The target was the reverse transcriptase/retrotransposon-derived protein RNase H-like domain-containing protein from Phytophthora.

Target sequence: MEYLGHDLTPEGIQPTDRTVTAVKEFPTPTDEAAVRRFVALAGYYRKFMPGFGTKLAPLTKMLRKSAEWEWGAAQEEAFLWAKTRLSMKPVLIYPDYNLPFKLTTDASKVGLGAVLSQDQGRGDQPVASVV

Starting antibody Fv, numbered sequentially along each chain: VH: EVKLEESGGGLVQPGGSMKLSCAASGFIFDFARMDWVRQSPEKGLEWVAEIEFELLDYATNYAESVKGRFTISRDDSRSVVYLQMNNLKPEDTGIYYCTGELYEYWGQGTTLTVSS VL: DIVLTQSPASLAVSLGQRATISCRASESVTKSRFQKLNWFQQKAGQPPKFLIYAASTLQSGVPARFSGSGSGTDFSLIIHPVEEDDTAVYFCQQYYTDPYTFGGGTKLEIK

Modelled complex:
């Protein structure tokens, strides 16, 4: 069952195969425009990618005006990390009703929708999402 | 559908101030570079200012002709880009476009007229 | 600043023919084998529309009758075959170095 770009499973909610396919099938970038597109796409899924900013730094640093184009081991590692992380199909964590919840709505970016998140010590992670 | 909608233009006297806004939707604003570009019959298309996203430290840059007078800013929670324009000059007259993702997306523009 | 000189300033082309628009940069806009040059189309009363990046790569949704070529300092936009809908002003832009600059524009009219 698909819901806000996520599959409902007995273990929790995860990005749908359809919504994650764009990242998984993204070709190795060959220019800055492709890097910007990949970073934006992967960033949309950042709640499933702990350490996103640090792990993608080799790619985001290439977007600085002074940067020369470089696609070496660091860039390849960051690129593959993002693709691999989404393939790991993160699940919703069980809510801890003694901790605060955070509601995220994205009505202005991709349509109406909401994600309910909670920080149980590892940063905000989704506990539910609604169309 | 991507939408960029500028507002805040109008008539202002030299030395005055104006703030432009650009409401964005339909793309991943939080990871997009945003720019202001202006157009006049005398100077054509002229880049004015840019602002990067959070992971690039919201880095800004300005055309030399507006440096010190204009300030670009963004509010990611509202998906809005601003251009605060102070000490306006007749040379600043033109249509101001909000653009996103390295000029991939453009708004309809808002007209600024600086005249006594 | 890098000056982009477009030629001709205007041209009139019959339907189905070829239109060629030149853009010459005052210095090379090549960085690491990439040509840092964009092309835009602007129809009357509308904002610019992105056509081509990296001198020759068509933006998604741009018809194949548009093509770009060139390197270093000399670039061309080619429209073939020209259609009625192509009436517009066309601009080149360099994004090699700050400040990013635009050409003066070339007006294309269909006879």
């Amino acid at each position: 069952m698909e819901y806000l770009g996520h599959d409902l499973t007995p273990e929790g909610i995860q990005p749908t195969d359809r919504t994650v396919t764009a990242v998984k099938e993204f070709p190795t970038p060959t220019d800055e425009a492709a890097v910007r597109r990949f970073v934006a796409l992967a960033g949309y899924y950042r709640k499933f990618m702990p350490g996103f900013g640090t792990k993608l730094a080799p790619l985001t640093k290439m977007l600085r005006k002074s940067a020369e184009w470089e696609w070496g081991a660091a860039q390849e590692e960051a690129f593959l990390w993002a693709k691999t992380r989404l393939s790991m199909k993160p699940v919703l964590i069980y809510p801890d009703y003694n901790l605060p919840f955070k509601l995220t709505t994205d009505a202005s970016k991709v349509g109406l929708g909401a994600v309910l998140s909670q920080d149980q010590g590892r940063g905000d992670q989704p506990v539910a999402s609604v169309v | 559908e991507v939408k960029l909608e500028e507002s805040g233009g109008g008539l202002v006297q030299p030395g005055g101030s104006m703030k432009l806004s650009c409401a964005a939707s339909g793309f991943i604003f939080d990871f997009a570079r945003m720019d202001w570009v202006r157009q006049s019959p005398e100077k054509g298309l002229e880049w004015v200012a840019e602002i990067e996203f959070e992971l690039l430290d919201y880095a800004t840059n300005y055309a030399e002709s507006v440096k010190g007078r204009f300030t670009i800013s963004r509010d990611d929670s509202r998906s809005v880009v601003y251009l605060q324009m102070n000490n306006l000059k007749p040379e600043d007259t033109g249509i101001y476009y909000c653009t996103g993702e390295l000029y991939e997306y453009w708004g309809q523009g808002t007209t600024l007229t600086v005249s006594s | 600043d890098i000056v982009l000189t477009q030629s001709p300033a205007s041209l009139a082309v019959s339907l189905g023919q070829r239109a060629t628009i030149s853009c010459r940069a005052s210095e090379s806009v090549t960085k690491s084998r990439f040509q840092k040059l964009n092309w835009f189309q602007q129809k009357a009363g509308q904002p610019p529309k992105f056509l081509i990046y990296a001198a020759s790569t068509l933006q998604s949704g741009v018809p194949a009758r548009f093509s770009g070529s060139g390197s270093g300092t000399d670039f061309s936009l080619i429209i073939h075959p020209v259609e009625e809908d192509d009436t517009a002003v066309y601009f080149c832009q360099q994004y090699y170095t700050d400040p990013y600059t635009f050409g003066g524009g070339t007006k294309l009219e269909i006879k």

All structures and binding outcomes were computed predictions, unsupported by experimental measurement.

## Candidate 1

The substitution was E to F at heavy-chain position 101, where the glutamate only grazed target A40. It made predicted binding stronger and was kept. The phenylalanine packed against target R36, R37 and A40, probably because a flat ring suited the alanine methyl and the arginines' aliphatic stems.

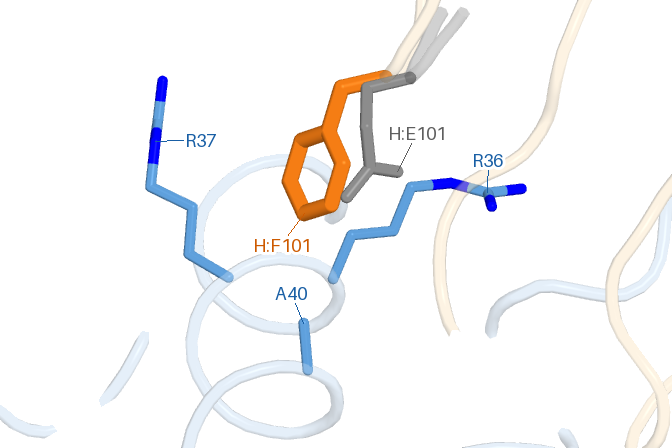
Heavy-chain E to F at position 101 beside target R36, R37 and A40, with the old side chain gray, the new orange and the target blue. Only one of the repeated predictions is pictured each time, with dashes for its possible hydrogen bonds; the text follows the consensus of the predictions, so the two can differ.

## Candidate 2

L to Q at heavy-chain position 56 was paired with K to Y at light-chain position 36. The leucine had contacted target T60, L63 and R64; the lysine had formed a salt bridge with target E32. Predicted affinity came out far behind the best design so far. No reliable binding mode emerged, and losing either the hydrophobic contact or the charge pair could have been responsible.

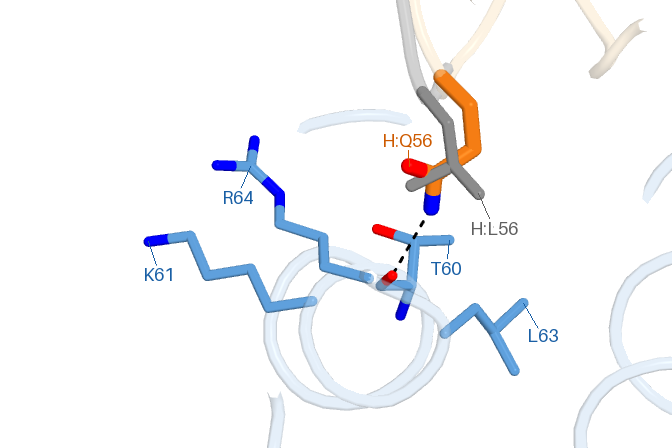
Heavy-chain L to Q at position 56, with target T60, L63 and R64.

## Candidate 3

F to Y at heavy-chain position 101 added a hydroxyl to the ring lying against target R36, R37 and A40. The variant was predicted to bind much less strongly. Tyrosine retained A40 and hydrogen-bonded to the R36 backbone, but no longer packed on either arginine. Accommodating the hydroxyl may have displaced the ring.

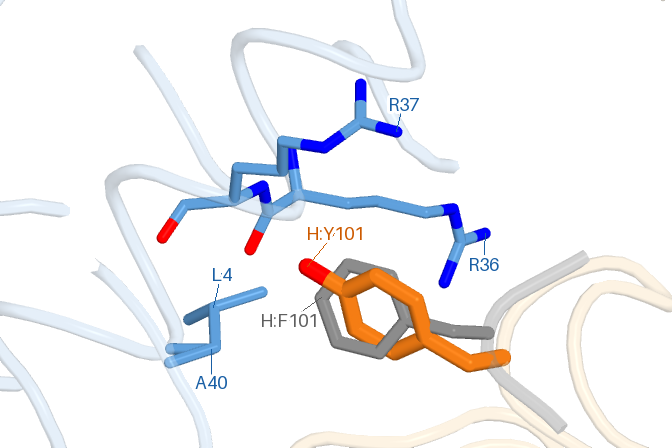
Heavy-chain F to Y at position 101, with target R36, R37 and A40.

## Candidate 4

This candidate combined heavy-chain F to L at position 27 and L to F at position 55 with light-chain S to N at position 32. The original residues respectively brushed target K109 and V110, packed on F52 and G53, and hydrogen-bonded to E68. The combination seemed to diminish predicted affinity. Heavy-chain L27 made no lasting contact, heavy-chain F55 kept the same partners, and light-chain N32 traded the hydrogen bond for packing on target W69. That trade may have been costly, despite a new salt bridge between heavy-chain E54 and target R46.

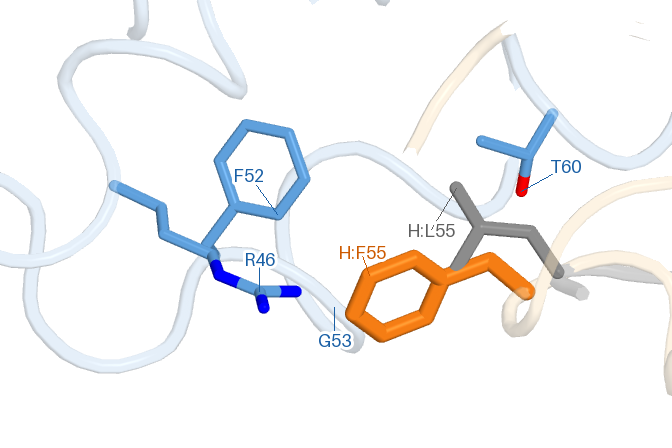
Heavy-chain L to F at position 55, with target F52 and G53.

## Candidate 5

The heavy chain received I to L at position 28, which had contacted target A40 and Y44, and L to T at position 55, which had contacted target F52 and G53. The affinity prediction was a steep decline from the best design so far. The complex could not be modelled with confidence. Altered branching or the shorter, polar threonine may have spoiled the fit.

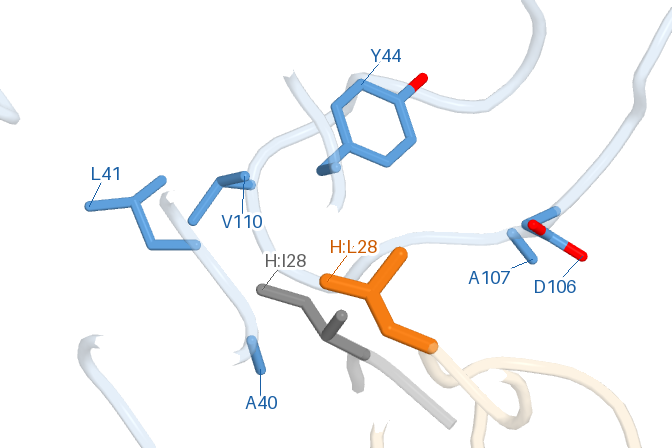
Heavy-chain I to L at position 28, with target A40 and Y44.

## Candidate 6

Heavy-chain E to T at position 52 accompanied light-chain K to I at position 36 and Y to F at position 53. The glutamate and lysine had formed salt bridges with target R36 and E32, respectively; the tyrosine lightly touched target D31, A33 and R37. The variant was a much weaker predicted binder, with no dependable placement on the target. Removing two charge pairs at once was a plausible cause.

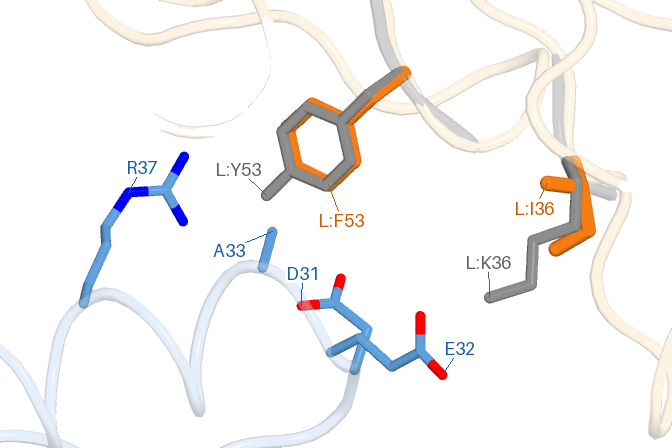
Light-chain K to I at position 36 and Y to F at position 53, overlaid on the earlier pose with target D31, E32, A33 and R37.

## Candidate 7

I to N at heavy-chain position 28 was combined with F to V at light-chain position 34. The isoleucine had rested on target A40 and Y44, the phenylalanine on target T30, D31 and W69. The pair made modelled binding stronger, and both were carried forward. Heavy-chain N28 preserved the packing and added hydrogen bonds, one to the A40 backbone and one from its own backbone to Y44. Light-chain V34 had no stable contact, while heavy-chain L102 gained packing on target E32. The hydrogen bonds may have helped, although neither substitution was tested alone.

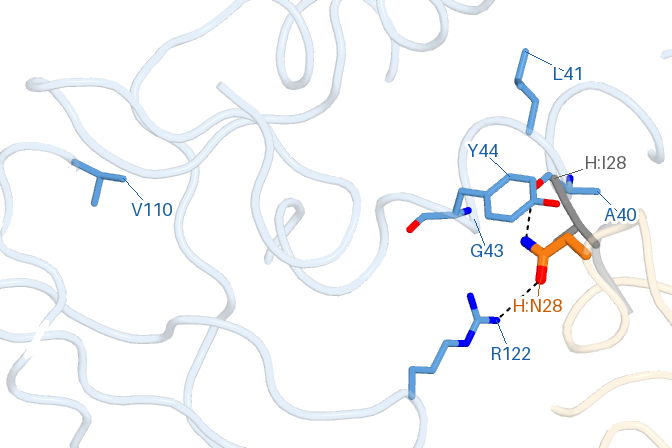
Heavy-chain I to N at position 28, with target A40 and Y44.

## Candidate 8

The substitutions were heavy-chain F to W at position 31 and E to Q at position 50, plus light-chain Y to K at position 100. The phenylalanine had packed against target V39, A40, G43, R46 and F52. The glutamate had formed a salt bridge, and the tyrosine a hydrogen bond, with target K65. Computed affinity fell far behind the best design so far, and the binding mode was unresolved. Neutralizing an acid while adding a positive charge near K65 was probably unfavorable, and tryptophan may have been too bulky.

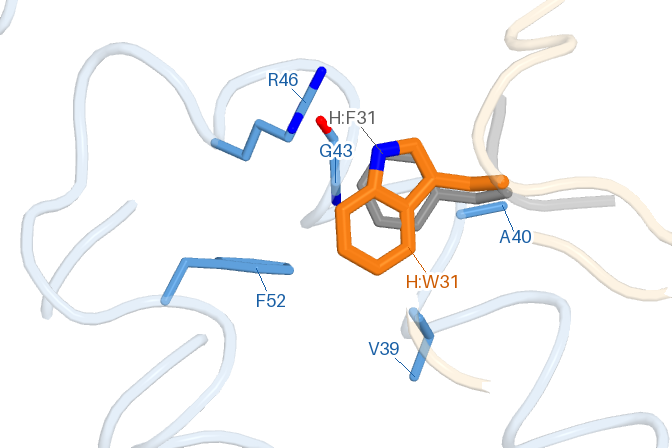
Heavy-chain F to W at position 31, with target V39, A40, G43, R46 and F52.

## Candidate 9

Y to D at light-chain position 100 replaced the tyrosine hydrogen-bonded to target K65. The variant was expected to bind about as strongly as the best design so far and was not kept. Aspartate made no persistent contact, and some heavy-chain packing on target E32, R36 and A40 disappeared. The tyrosine thus appeared dispensable.

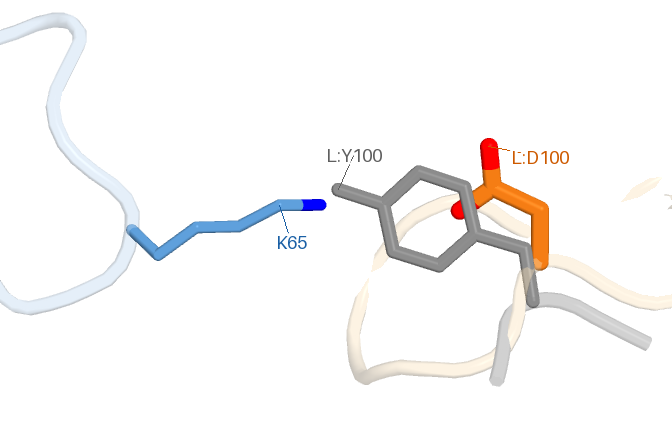
Light-chain Y to D at position 100, with target K65.

## Candidate 10

N to D at heavy-chain position 28 put a charge on the residue that packed and hydrogen-bonded with target A40 and Y44. This seemed to diminish predicted affinity sharply. Aspartate only skimmed target A40, G43 and Y44. Unlike asparagine, its side chain could not donate a hydrogen bond to a backbone carbonyl, and burying its charge was probably costly.

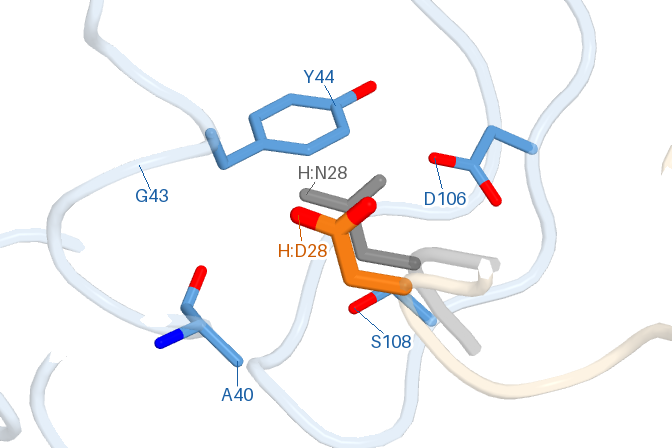
Heavy-chain N to D at position 28 beside target A40, G43 and Y44, with the earlier binder overlaid on the new pose.

## Candidate 11

Heavy-chain N to Y at position 28, again at target A40 and Y44, came with heavy-chain D to S at position 57, previously salt-bridged to target R64. The forecast was a large decline in affinity. Tyrosine packed only on Y44, serine made no regular contact, and heavy-chain L56 lost R64. Both sets of lost polar interactions could have contributed.

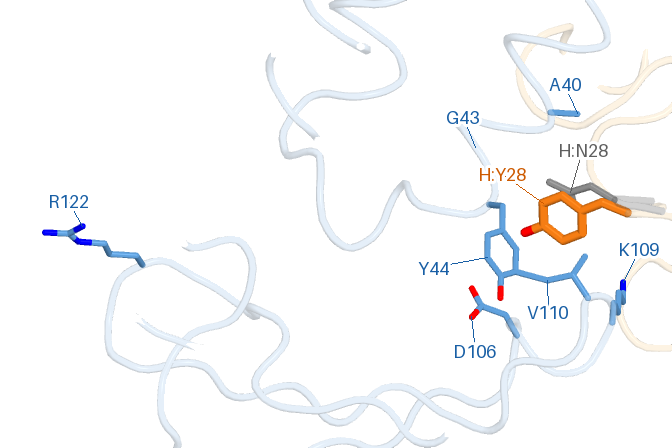
Heavy-chain N to Y at position 28, with target A40, G43 and Y44.

## Candidate 12

Heavy-chain E to K at position 50 and L to A at position 55 were combined with light-chain S to T at position 32. The original residues respectively paired with target K65, packed on F52, G53 and T60, and grazed E68. The variant was modelled as a far weaker binder and could not be placed reliably. Charge reversal opposite K65 probably caused repulsion, while alanine offered little hydrophobic surface.

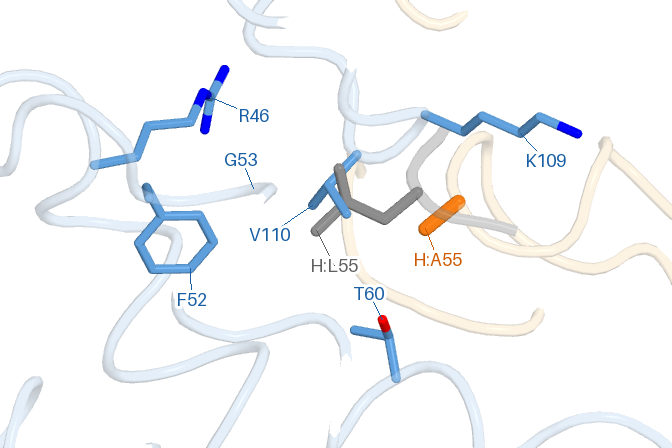
Heavy-chain L to A at position 55, with target F52, G53 and T60.

## Candidate 13

The heavy chain took F to W at position 31, L to K at position 55 and F to M at position 101. The original residues had respectively covered target V39, A40, G43, R46 and F52; F52, G53 and T60; and R37 and A40. These substitutions made predicted binding much weaker. Tryptophan retained only V39 and F52, lysine kept T60 and hydrogen-bonded through its backbone to target R64, and methionine contacted target R36 and A40. Poorer coverage around F52, G53 and G43 was a possible explanation.

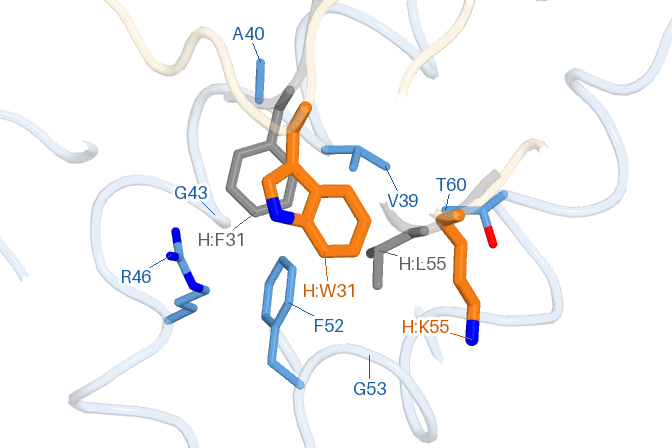
Heavy-chain F to W at position 31 and L to K at position 55, with target V39, G43, F52, G53 and T60.

## Candidate 14

Heavy-chain D to A at position 30 and L to F at position 102 joined light-chain Y to D at position 100. The original aspartate had no consistent contact, the leucine touched target E32 and R36, and the tyrosine hydrogen-bonded to target K65. Predicted affinity came out ahead of the best design so far, and all three were retained.

Heavy-chain A30 remained out of contact, heavy-chain F102 packed on R36, and light-chain D100 now formed a salt bridge with K65. Light-chain K31, S32 and K36 gained interactions with target S66, E68 and E32, respectively. Because light-chain D100 alone had made no difference, the gain probably required at least one heavy-chain substitution.

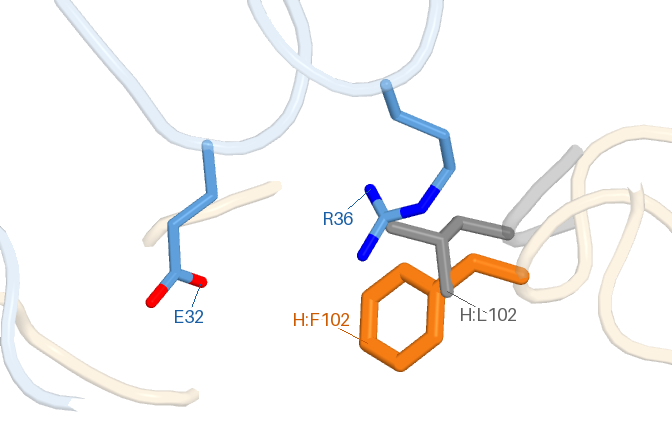
Heavy-chain L to F at position 102, with target E32 and R36.

## Candidate 15

G to D at heavy-chain position 26 altered a residue with no sustained target contact. The variant was predicted to bind far less strongly. Aspartate made no such contact either, but the antibody shifted: heavy-chain N28 lost target Y44, and heavy-chain F101 lost target R36. Direct contacts did not explain this; glycine may have permitted a loop conformation that aspartate disfavored.

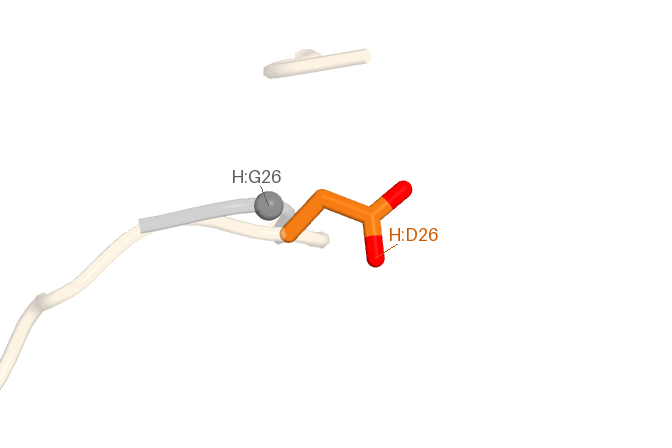
Heavy-chain G to D at position 26, with the earlier binder overlaid on the new pose and no target residue near enough to show.

## Candidate 16

The heavy-chain substitutions were L to I at position 56, which had touched target T60 and L63, and F to W at position 101, which had touched target R36, R37 and A40. They seemed to reduce computed affinity greatly. Isoleucine exchanged T60 for target R64, tryptophan retained only A40, and light-chain contacts with target S66 and E68 were lost. As with tyrosine, a larger ring may have fitted poorly against the arginines.

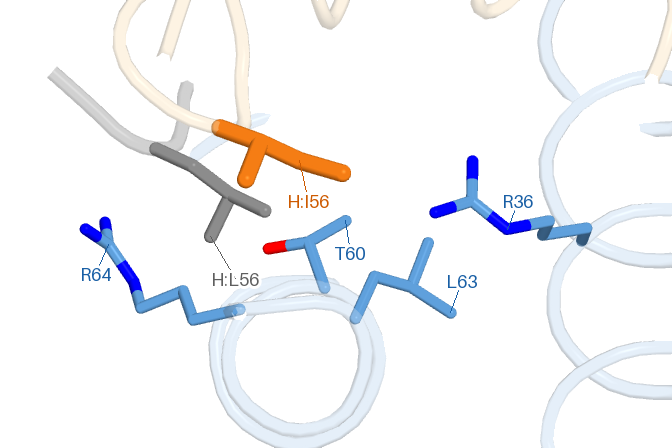
Heavy-chain L to I at position 56, with target T60, L63 and R64.

## Candidate 17

The heavy chain received G to R at position 26, F to N at position 31 and L to Y at position 56. The glycine lacked stable contacts, the phenylalanine packed on target A40, G43, R46 and F52, and the leucine on target T60 and L63. The prediction was a major drop in affinity. The antibody moved, and heavy-chain N28 again lost target Y44. Arginine grazed target A107, asparagine retained only A40 and G43, and tyrosine left L63, packing on T60 and R64 and hydrogen-bonding to the T60 backbone. Both loop distortion and lost hydrophobic contact were plausible causes.

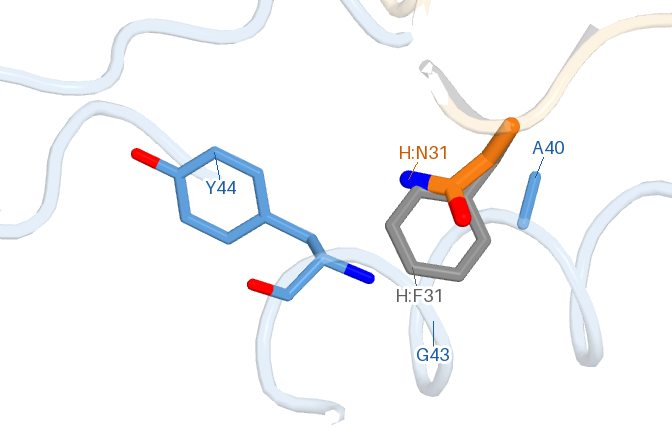
Heavy-chain F to N at position 31 beside target A40, G43 and Y44, with the earlier binder overlaid on the new pose.

## Final design and target preferences

Candidate 14 was best overall, with a confidently modelled interface and much stronger predicted binding than the start. It carried heavy-chain N28, A30, F101 and F102 and light-chain V34 and D100.

Final sequence: VH: EVKLEESGGGLVQPGGSMKLSCAASGFNFAFARMDWVRQSPEKGLEWVAEIEFELLDYATNYAESVKGRFTISRDDSRSVVYLQMNNLKPEDTGIYYCTGFFYEYWGQGTTLTVSS VL: DIVLTQSPASLAVSLGQRATISCRASESVTKSRVQKLNWFQQKAGQPPKFLIYAASTLQSGVPARFSGSGSGTDFSLIIHPVEEDDTAVYFCQQYYTDPDTFGGGTKLEIK

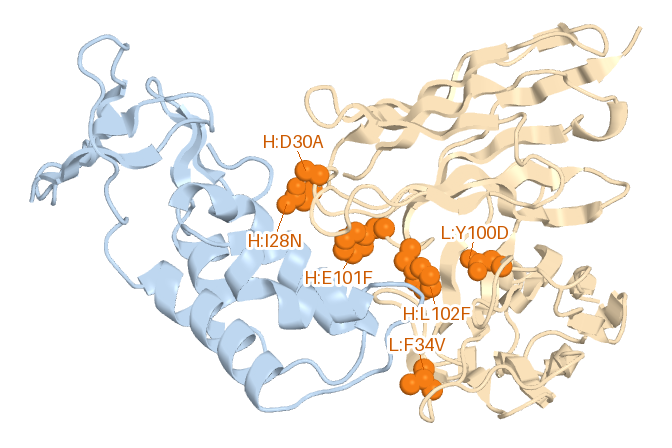
The final complex, with the target pale blue, the antibody pale orange and substituted side chains as orange spheres.

The predictions favored phenylalanine at heavy-chain position 101, against target R36, R37 and A40, and a neutral amide at heavy-chain position 28, beside target A40 and Y44. Single substitutions supported both preferences, and also glycine at heavy-chain position 26.

Less certainly, since the evidence came from combined substitutions, they favored hydrophobic side chains at heavy-chain F31, L55 and L56, covering the target surface around G43, F52 and L63, and at heavy-chain F102, against target R36. Complementary charges completed the modelled interface: heavy-chain E50 and light-chain D98 and D100 engaged target K65, heavy-chain E54 and E104 met target R46 and R37, and light-chain K36 paired with target E32.

The predictions argued against larger rings at heavy-chain position 101 and aspartate at heavy-chain positions 26 and 28. Combinations that put positive charge near target K65 or replaced heavy-chain F31, L55 or L56 were also disfavored.